# Fitting a nanobody to a winged helix-turn-helix regulator

The surface covered by this nanobody was a patch of helices, loops and a little strand on a winged helix-turn-helix transcriptional regulator from Eubacteriales. It mixed leucines and small polar side chains with several glutamates and exposed backbone.

Target sequence: MTQKNDFYDENAELLKALSNPTRLKIICLLSENKCNVVSIETSLGIKQSNISRQLFVLKSAGIVKGEREGNEIFYEIINEKVIRLVNCLEN

Starting nanobody: QVQLVETGGGLVQAGGSLRLSCVASGGNFSINAVGWFRQAPGKERDFVAGIELRGGRTYYQDSVKGRFTISRDNAKNTVYLQMNSLKPEDTAVYYCKAAVRDLDTGEPYYGVWGRGTLVTVSS

Predicted structure:
């Protein structure tokens, strides 16, 4: 019986991924529409290299995915709990 | 060739207000985001405020929250920065930046900068 996939361990890792102001800003931005990196950078005023690092963390935690549309990659939230959490934090 | 033009800069006394405008023109483009940045002499260009145009979310640097408001008028293809309660430390050249996609070429979104407009706040 594995011990690594219980409710508390999984949600603690989720919350760690969200416990960063830059990642929260990205998640709030993505909560309404999927978005490419240039638009995230322009909206938040954060350098592309930092955004790429933060998106990697969010992707590794299963919170977002990148999806190719032509020659462009759009990111979107794929974890429904995160969407509900953002709504709770903003309302 | 898309171009961004900022207007509305000038000289104002501390406590005063200015409204900056950013107008995009030139060609067949889609714009997903606009940001305002500023650069004081001898300093790096700093973020001021941004808007994601499809969802309408806005973001502000802490030092301008409650004083500055970014907004849009899609009918005029214009993004504004309303600057209230101006302070001498707000003195800078203000630039708009847009995330733009050329609809004729299908290239990915890229950033375009305006020329800047000078804002001087006297004490």

All structures were computer models, and every effect on binding was predicted from them rather than measured. Numbering runs sequentially along each chain, not by an antibody scheme.

Initially, the nanobody's CDR1 loop sat over target Ser39 and Thr42, CDR2 lay along Lys25 to Lys34, and CDR3 reached from Val38 across to Phe74. Each step applied script-chosen substitutions to the best design so far, called the baseline.

## 1. R54G

The R54G substitution compromised predicted affinity. In CDR2, Arg54 had rested against target Asn33 and hydrogen-bonded to the backbone of Lys34. Glycine only grazed Asn33, and a new contact between binder Glu52 and target Cys35 apparently did not compensate. The baseline stayed.

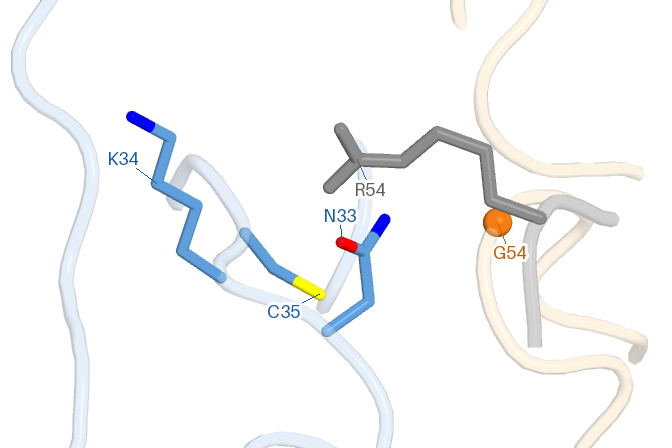
R54G beside target Asn33, Lys34 and Cys35, with the old side chain in gray, the new in orange and target residues in blue. Throughout, dashed lines are the polar contacts of just the one model drawn; a bond that most other predictions lack is treated as absent in the text.

## 2. A33T

With A33T, predicted affinity fell far below the baseline's. Ala33 in CDR1 had nestled against target Ser39 and Thr42, whereas the variant could not be placed reliably. Threonine's branched side chain probably needed more room than the helix allowed.

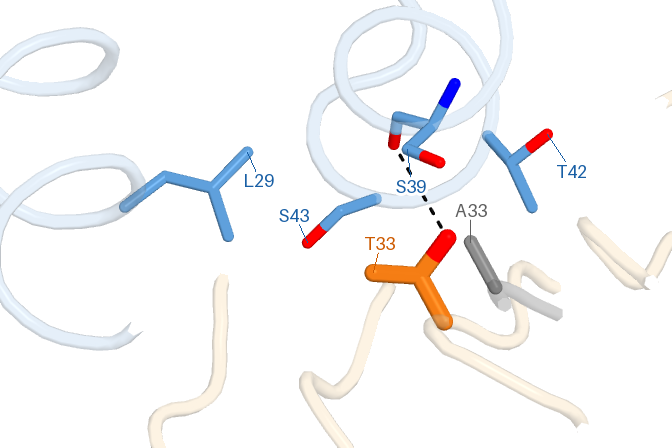
A33T with target Leu29, Ser39, Thr42 and Ser43.

## 3. G55L/Y59F/A98L/A99P

G55L/Y59F/A98L/A99P was predicted to make the binder far inferior to the baseline, and no convincing complex emerged. Binder Tyr59 had hydrogen-bonded to the backbone of target Lys25 and Leu29, which phenylalanine's side chain cannot do. The leucines added bulk near the target, and proline constrained CDR3 where Ala99 had met target Val38 and Ser39. Any of these could have contributed.

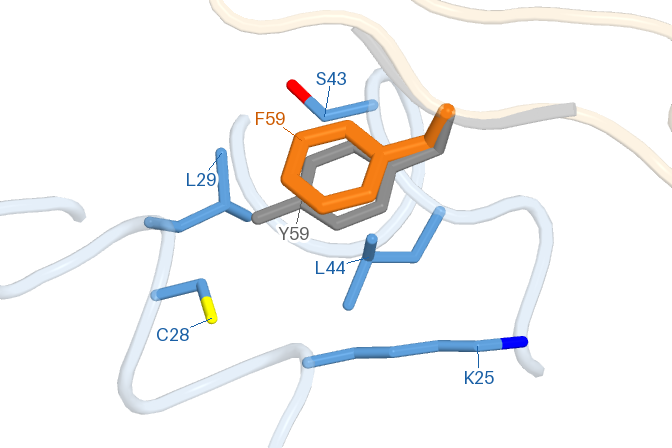
Y59F with target Lys25, Leu29, Ser43 and Leu44.

## 4. R54S

Introducing R54S lowered predicted affinity. Like glycine, serine lost the hydrogen bond to target Lys34 and only brushed Asn33. Although polar, it was presumably too short to stand in for arginine in this version of CDR2.

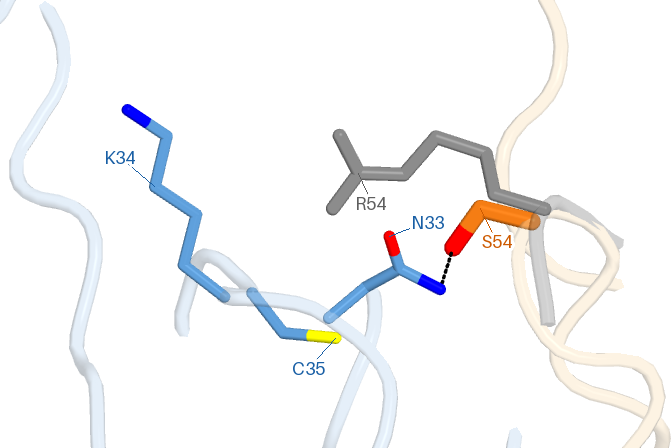
R54S near target Asn33, Lys34 and Cys35.

## 5. G50I

G50I greatly weakened predicted binding. Binder Gly50 had lain just within reach of target Thr42 and Ser43, and with isoleucine the binding mode became uncertain. The glycine's value may have been the space it left for the helix.

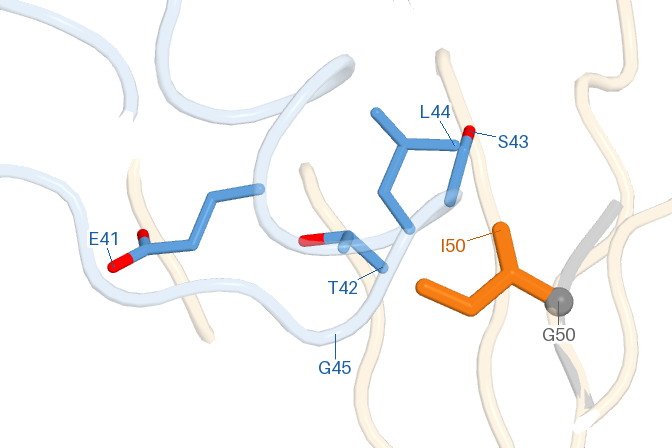
G50I laid onto the earlier design's pose, beside target Thr42, Ser43 and Leu44.

## 6. A33F

The A33F variant was expected to bind far more weakly than the baseline. Replacing the methyl group that faced target Ser39 and Thr42 with an aromatic ring left no dependable pose. Together with the threonine result, this suggested a tight size limit.

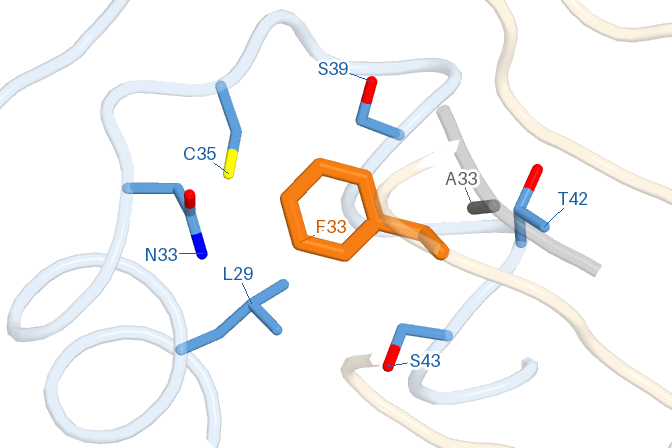
A33F among target Leu29, Cys35, Ser39 and Thr42.

## 7. G35H

The G35H substitution severely compromised predicted affinity. Gly35 in CDR1 had made only glancing contact with target Thr42, yet the variant found no well-defined position. A histidine ring probably crowded that helix. The starting design remained the baseline.

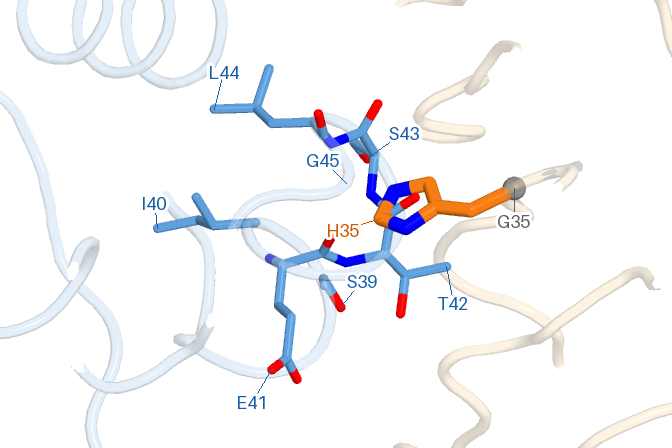
G35H overlaid on the earlier pose, alongside target Ser39 to Gly45.

## 8. Y109A

With Y109A, predicted affinity rose, and the variant became the baseline. In CDR3, alanine gave up the tyrosine's packing against target Asn36, Glu72 and Phe74 but kept its backbone hydrogen bond to Glu72. Elsewhere, binder Glu52 picked up target Cys35, while binder Arg57 lost a hydrogen bond to target Ser31. These contacts did not readily explain the gain.

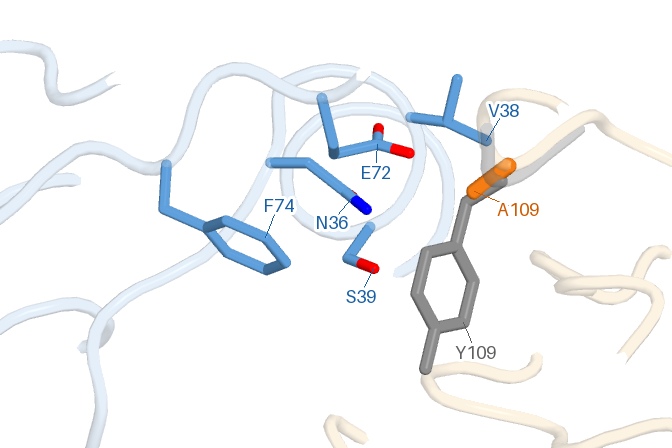
Y109A facing target Asn36, Glu72 and Phe74.

## 9. A109G

A109G left the binder on par with the baseline in predicted binding. The backbone hydrogen bond to target Glu72, which needs no side chain, survived. Binder Ala99 gained contact with target Thr42, and binder Arg101 with target Glu69 and Glu72, without net benefit. Ala109 was retained.

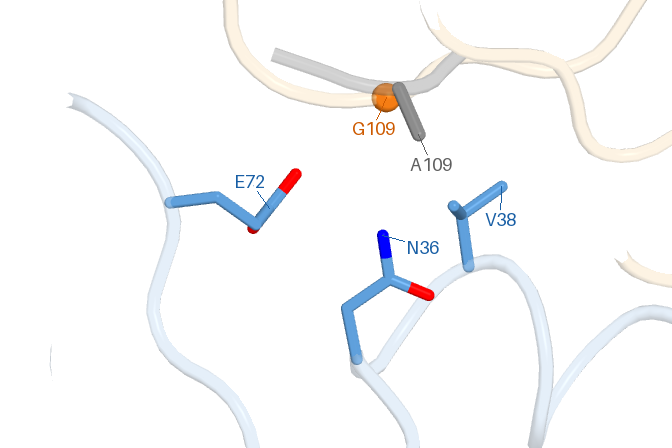
A109G near target Asn36, Val38 and Glu72.

## 10. G50V/K97R/A99N/G111A

Introducing G50V/K97R/A99N/G111A sharply lowered predicted affinity and left no trustworthy pose. All four substitutions enlarged residues facing the target helix from Val38 to Ser43, including Lys97, which had formed a salt bridge with target Glu41. Crowding was plausible, but no single substitution could be blamed.

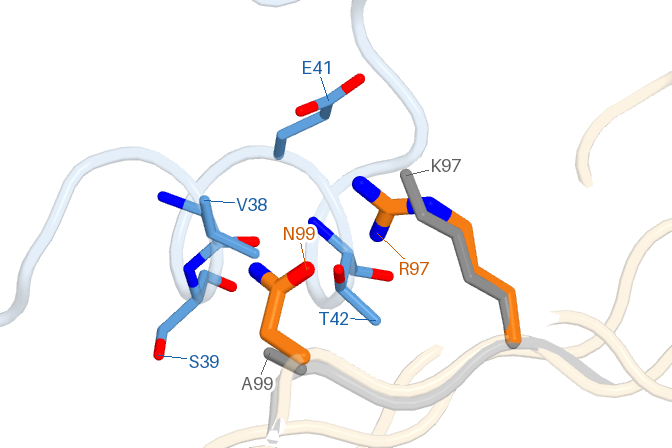
A99N and K97R laid onto the earlier pose, with target Val38, Ser39, Glu41 and Thr42.

## 11. E52Y

E52Y strengthened predicted binding and was carried forward. Glu52 in CDR2 had touched target Leu29 and Cys35. Tyrosine kept both, added Asn33 and Ser39, and hydrogen-bonded to the backbone of Lys34. A ring tipped with a hydroxyl seemed well suited to this partly greasy, partly polar site. The backbone of binder Arg57 also gained a hydrogen bond to target Glu32.

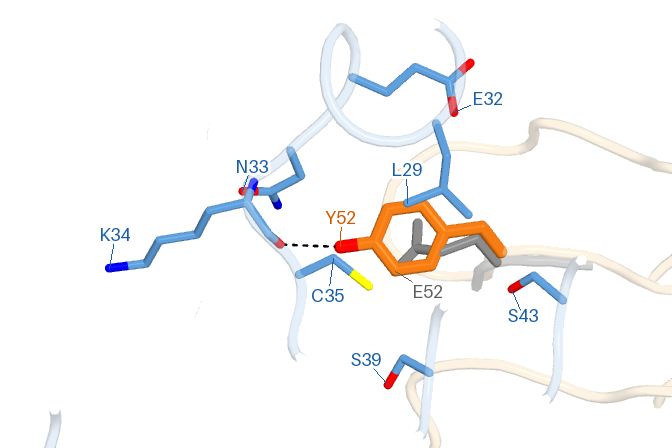
E52Y among target Leu29, Asn33, Lys34, Cys35 and Ser39.

## 12. Y52R

The Y52R variant was predicted to bind more weakly than the baseline. Arginine hydrogen-bonded to the backbone of target Leu29, Asn33 and Lys34 but lost Ser39. Binder Tyr59 also let go of target Lys25, and binder Arg57 lost its backbone bond to target Glu32. The extra bonds apparently came at the neighbours' expense, so Tyr52 stayed.

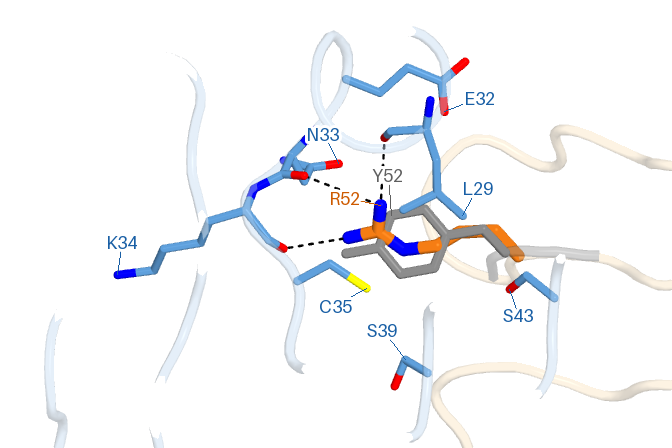
Y52R with target Leu29, Asn33, Lys34 and Ser39.

## 13. G56E

The G56E substitution left predicted affinity about the same. This CDR2 position hydrogen-bonded to target Glu32 through its backbone, which glutamate did just as glycine had. Binder Arg54 settled against target Asn33 again, but the baseline was kept.

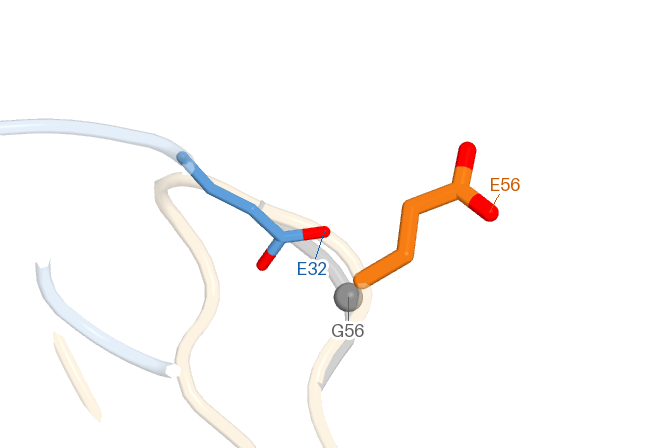
G56E beside target Glu32.

## 14. R54G/E107D/Y110R/G111D

With R54G/E107D/Y110R/G111D, predicted affinity was neither clearly raised nor lowered, and the set was not adopted. Binder Arg54 only skimmed target Asn33 in this baseline, whereas glycine made a backbone hydrogen bond to it. In CDR3, Asp107 and Arg110 remained peripheral. Asp111 hydrogen-bonded to target Thr42 but brought negative charge close to Glu41, so gains and costs may have cancelled.

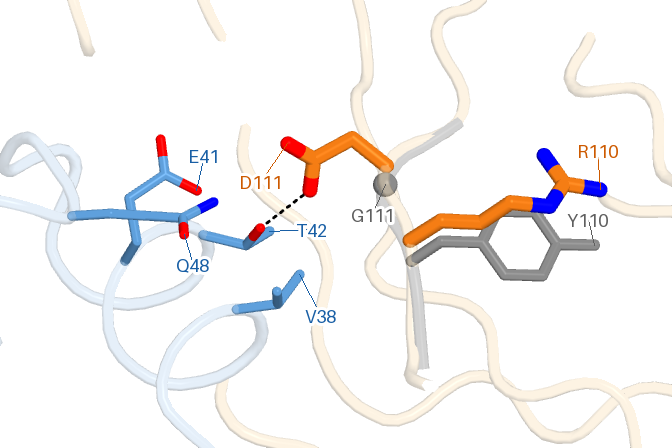
G111D and Y110R with target Val38, Glu41 and Thr42.

## 15. N32H/G50H/R54N/K97E

N32H/G50H/R54N/K97E made the binder far inferior in predicted binding, with no credible placement on the target. Binder Asn32 and Arg54 had made only faint contacts. Likelier suspects were the bulk at position 50 and the charge reversal at 97, opposite target Glu41, although neither substitution was tested alone.

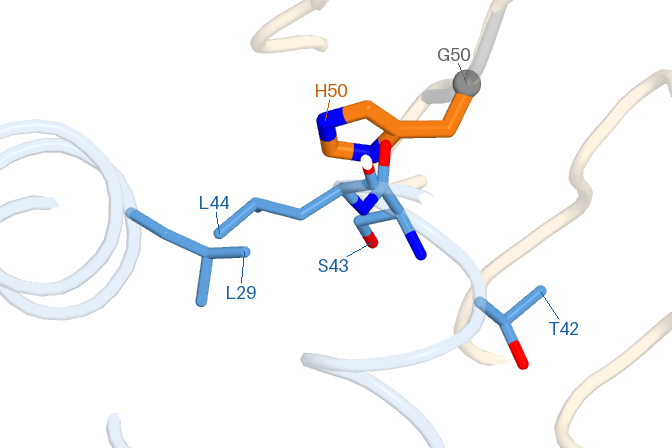
G50H superimposed on the earlier pose, near target Leu29, Thr42, Ser43 and Leu44.

## 16. G55K/R57L/K97Q/P108N

Introducing G55K/R57L/K97Q/P108N greatly lowered predicted affinity. Leucine forfeited binder Arg57's salt bridges to target Glu32 and Glu90 and its hydrogen bond to the Cys28 backbone. Binder Gln97 held on to target Thr42 but lost the Glu41 salt bridge, and several contacts elsewhere disappeared. Binder Lys55 did pair with target Glu32, and binder Asn108 reached target Glu69, Glu72 and Phe74, but these gains apparently fell short.

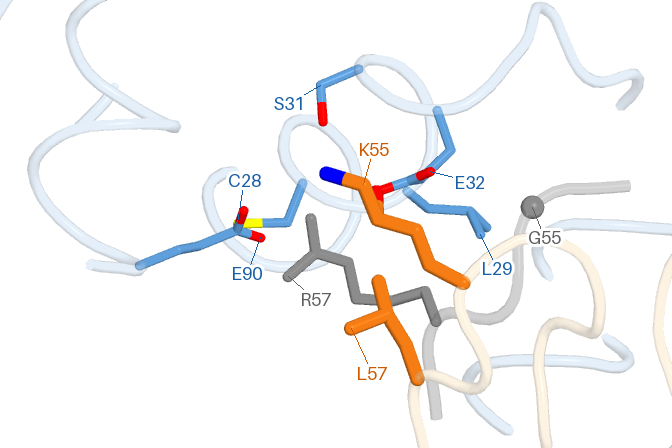
R57L and G55K with target Cys28, Glu32 and Glu90.

## 17. R54G/V100A/A109Y/Y110R

R54G/V100A/A109Y/Y110R strengthened predicted binding and became the baseline. Binder Gly54 made a backbone hydrogen bond to target Asn33, and the restored Tyr109 again lay against target Asn36, Glu72 and Phe74. Binder Ala100 had no lasting contact, and Arg110 merely brushed target Val38. New hydrogen bonds also linked binder Asn32 to target Ser39, and binder Tyr52 to the backbone of target Asn33.

No single substitution could take the credit. Gly54 and Tyr109 had each been the less favored option earlier, suggesting that their value depended on the surrounding sequence.

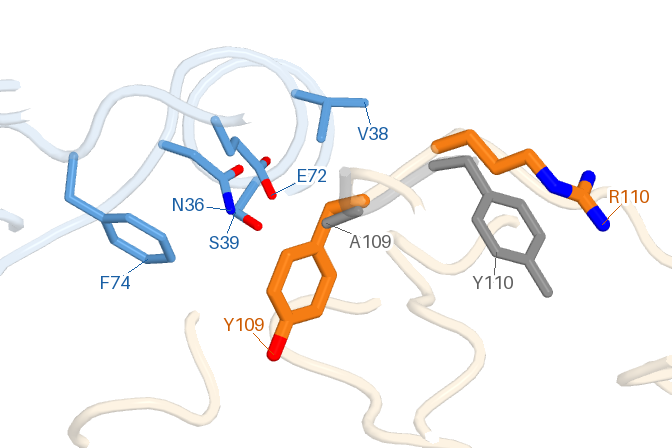
A109Y and Y110R with target Asn36, Val38, Glu72 and Phe74.

## 18. Y109R

The Y109R variant was predicted to bind far more weakly than the baseline. Arginine made no lasting target contact, losing even the backbone hydrogen bond to Glu72 that tyrosine, alanine and glycine had all kept. The contacts just gained by binder Asn32 and Tyr52 vanished too. Since small residues had been tolerated here, a disturbed loop seemed a better explanation than the missing ring alone.

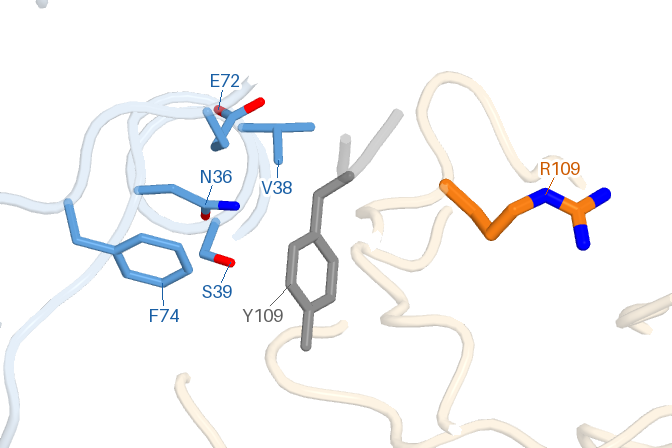
Y109R near target Asn36, Glu72 and Phe74.

## What this target wants from a binder

The best design came from step 17. It differed from the start by E52Y/R54G/V100A/Y110R and was predicted to bind far better, with a confidently modelled interface.

Final nanobody: QVQLVETGGGLVQAGGSLRLSCVASGGNFSINAVGWFRQAPGKERDFVAGIYLGGGRTYYQDSVKGRFTISRDNAKNTVYLQMNSLKPEDTAVYYCKAAARDLDTGEPYRGVWGRGTLVTVSS

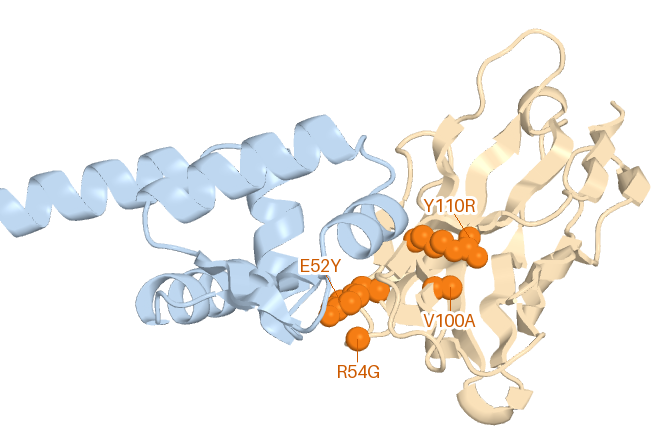
The final complex, with the target in pale blue, the binder in pale orange and side chains that differ from the start as orange spheres.

The predictions favored tyrosines at binder positions 52 and 59, where rings could cover target Leu29 while hydroxyls reached exposed backbone. They also favored positive charge opposite the glutamates, with binder Arg57 facing target Glu32 and Glu90, and binder Lys97 facing target Glu41. Of these four positions, only 52 was tested alone. Framework Phe37 and Phe47, never varied, together covered target Ser43 to Gly45.

At binder position 109, the common feature of the favored designs was a backbone hydrogen bond to target Glu72, compatible with tyrosine, alanine or glycine. Position 54 depended on context: arginine did better alongside Glu52, while glycine fitted into combinations containing Tyr52.

Against the target helix around Thr42, the predictions favored very small binder residues: Ala33, Gly35, Gly50 and, less certainly, Ala99. They argued against adding bulk there, against arginine at 52 or 109, and against combinations that removed the salt bridges.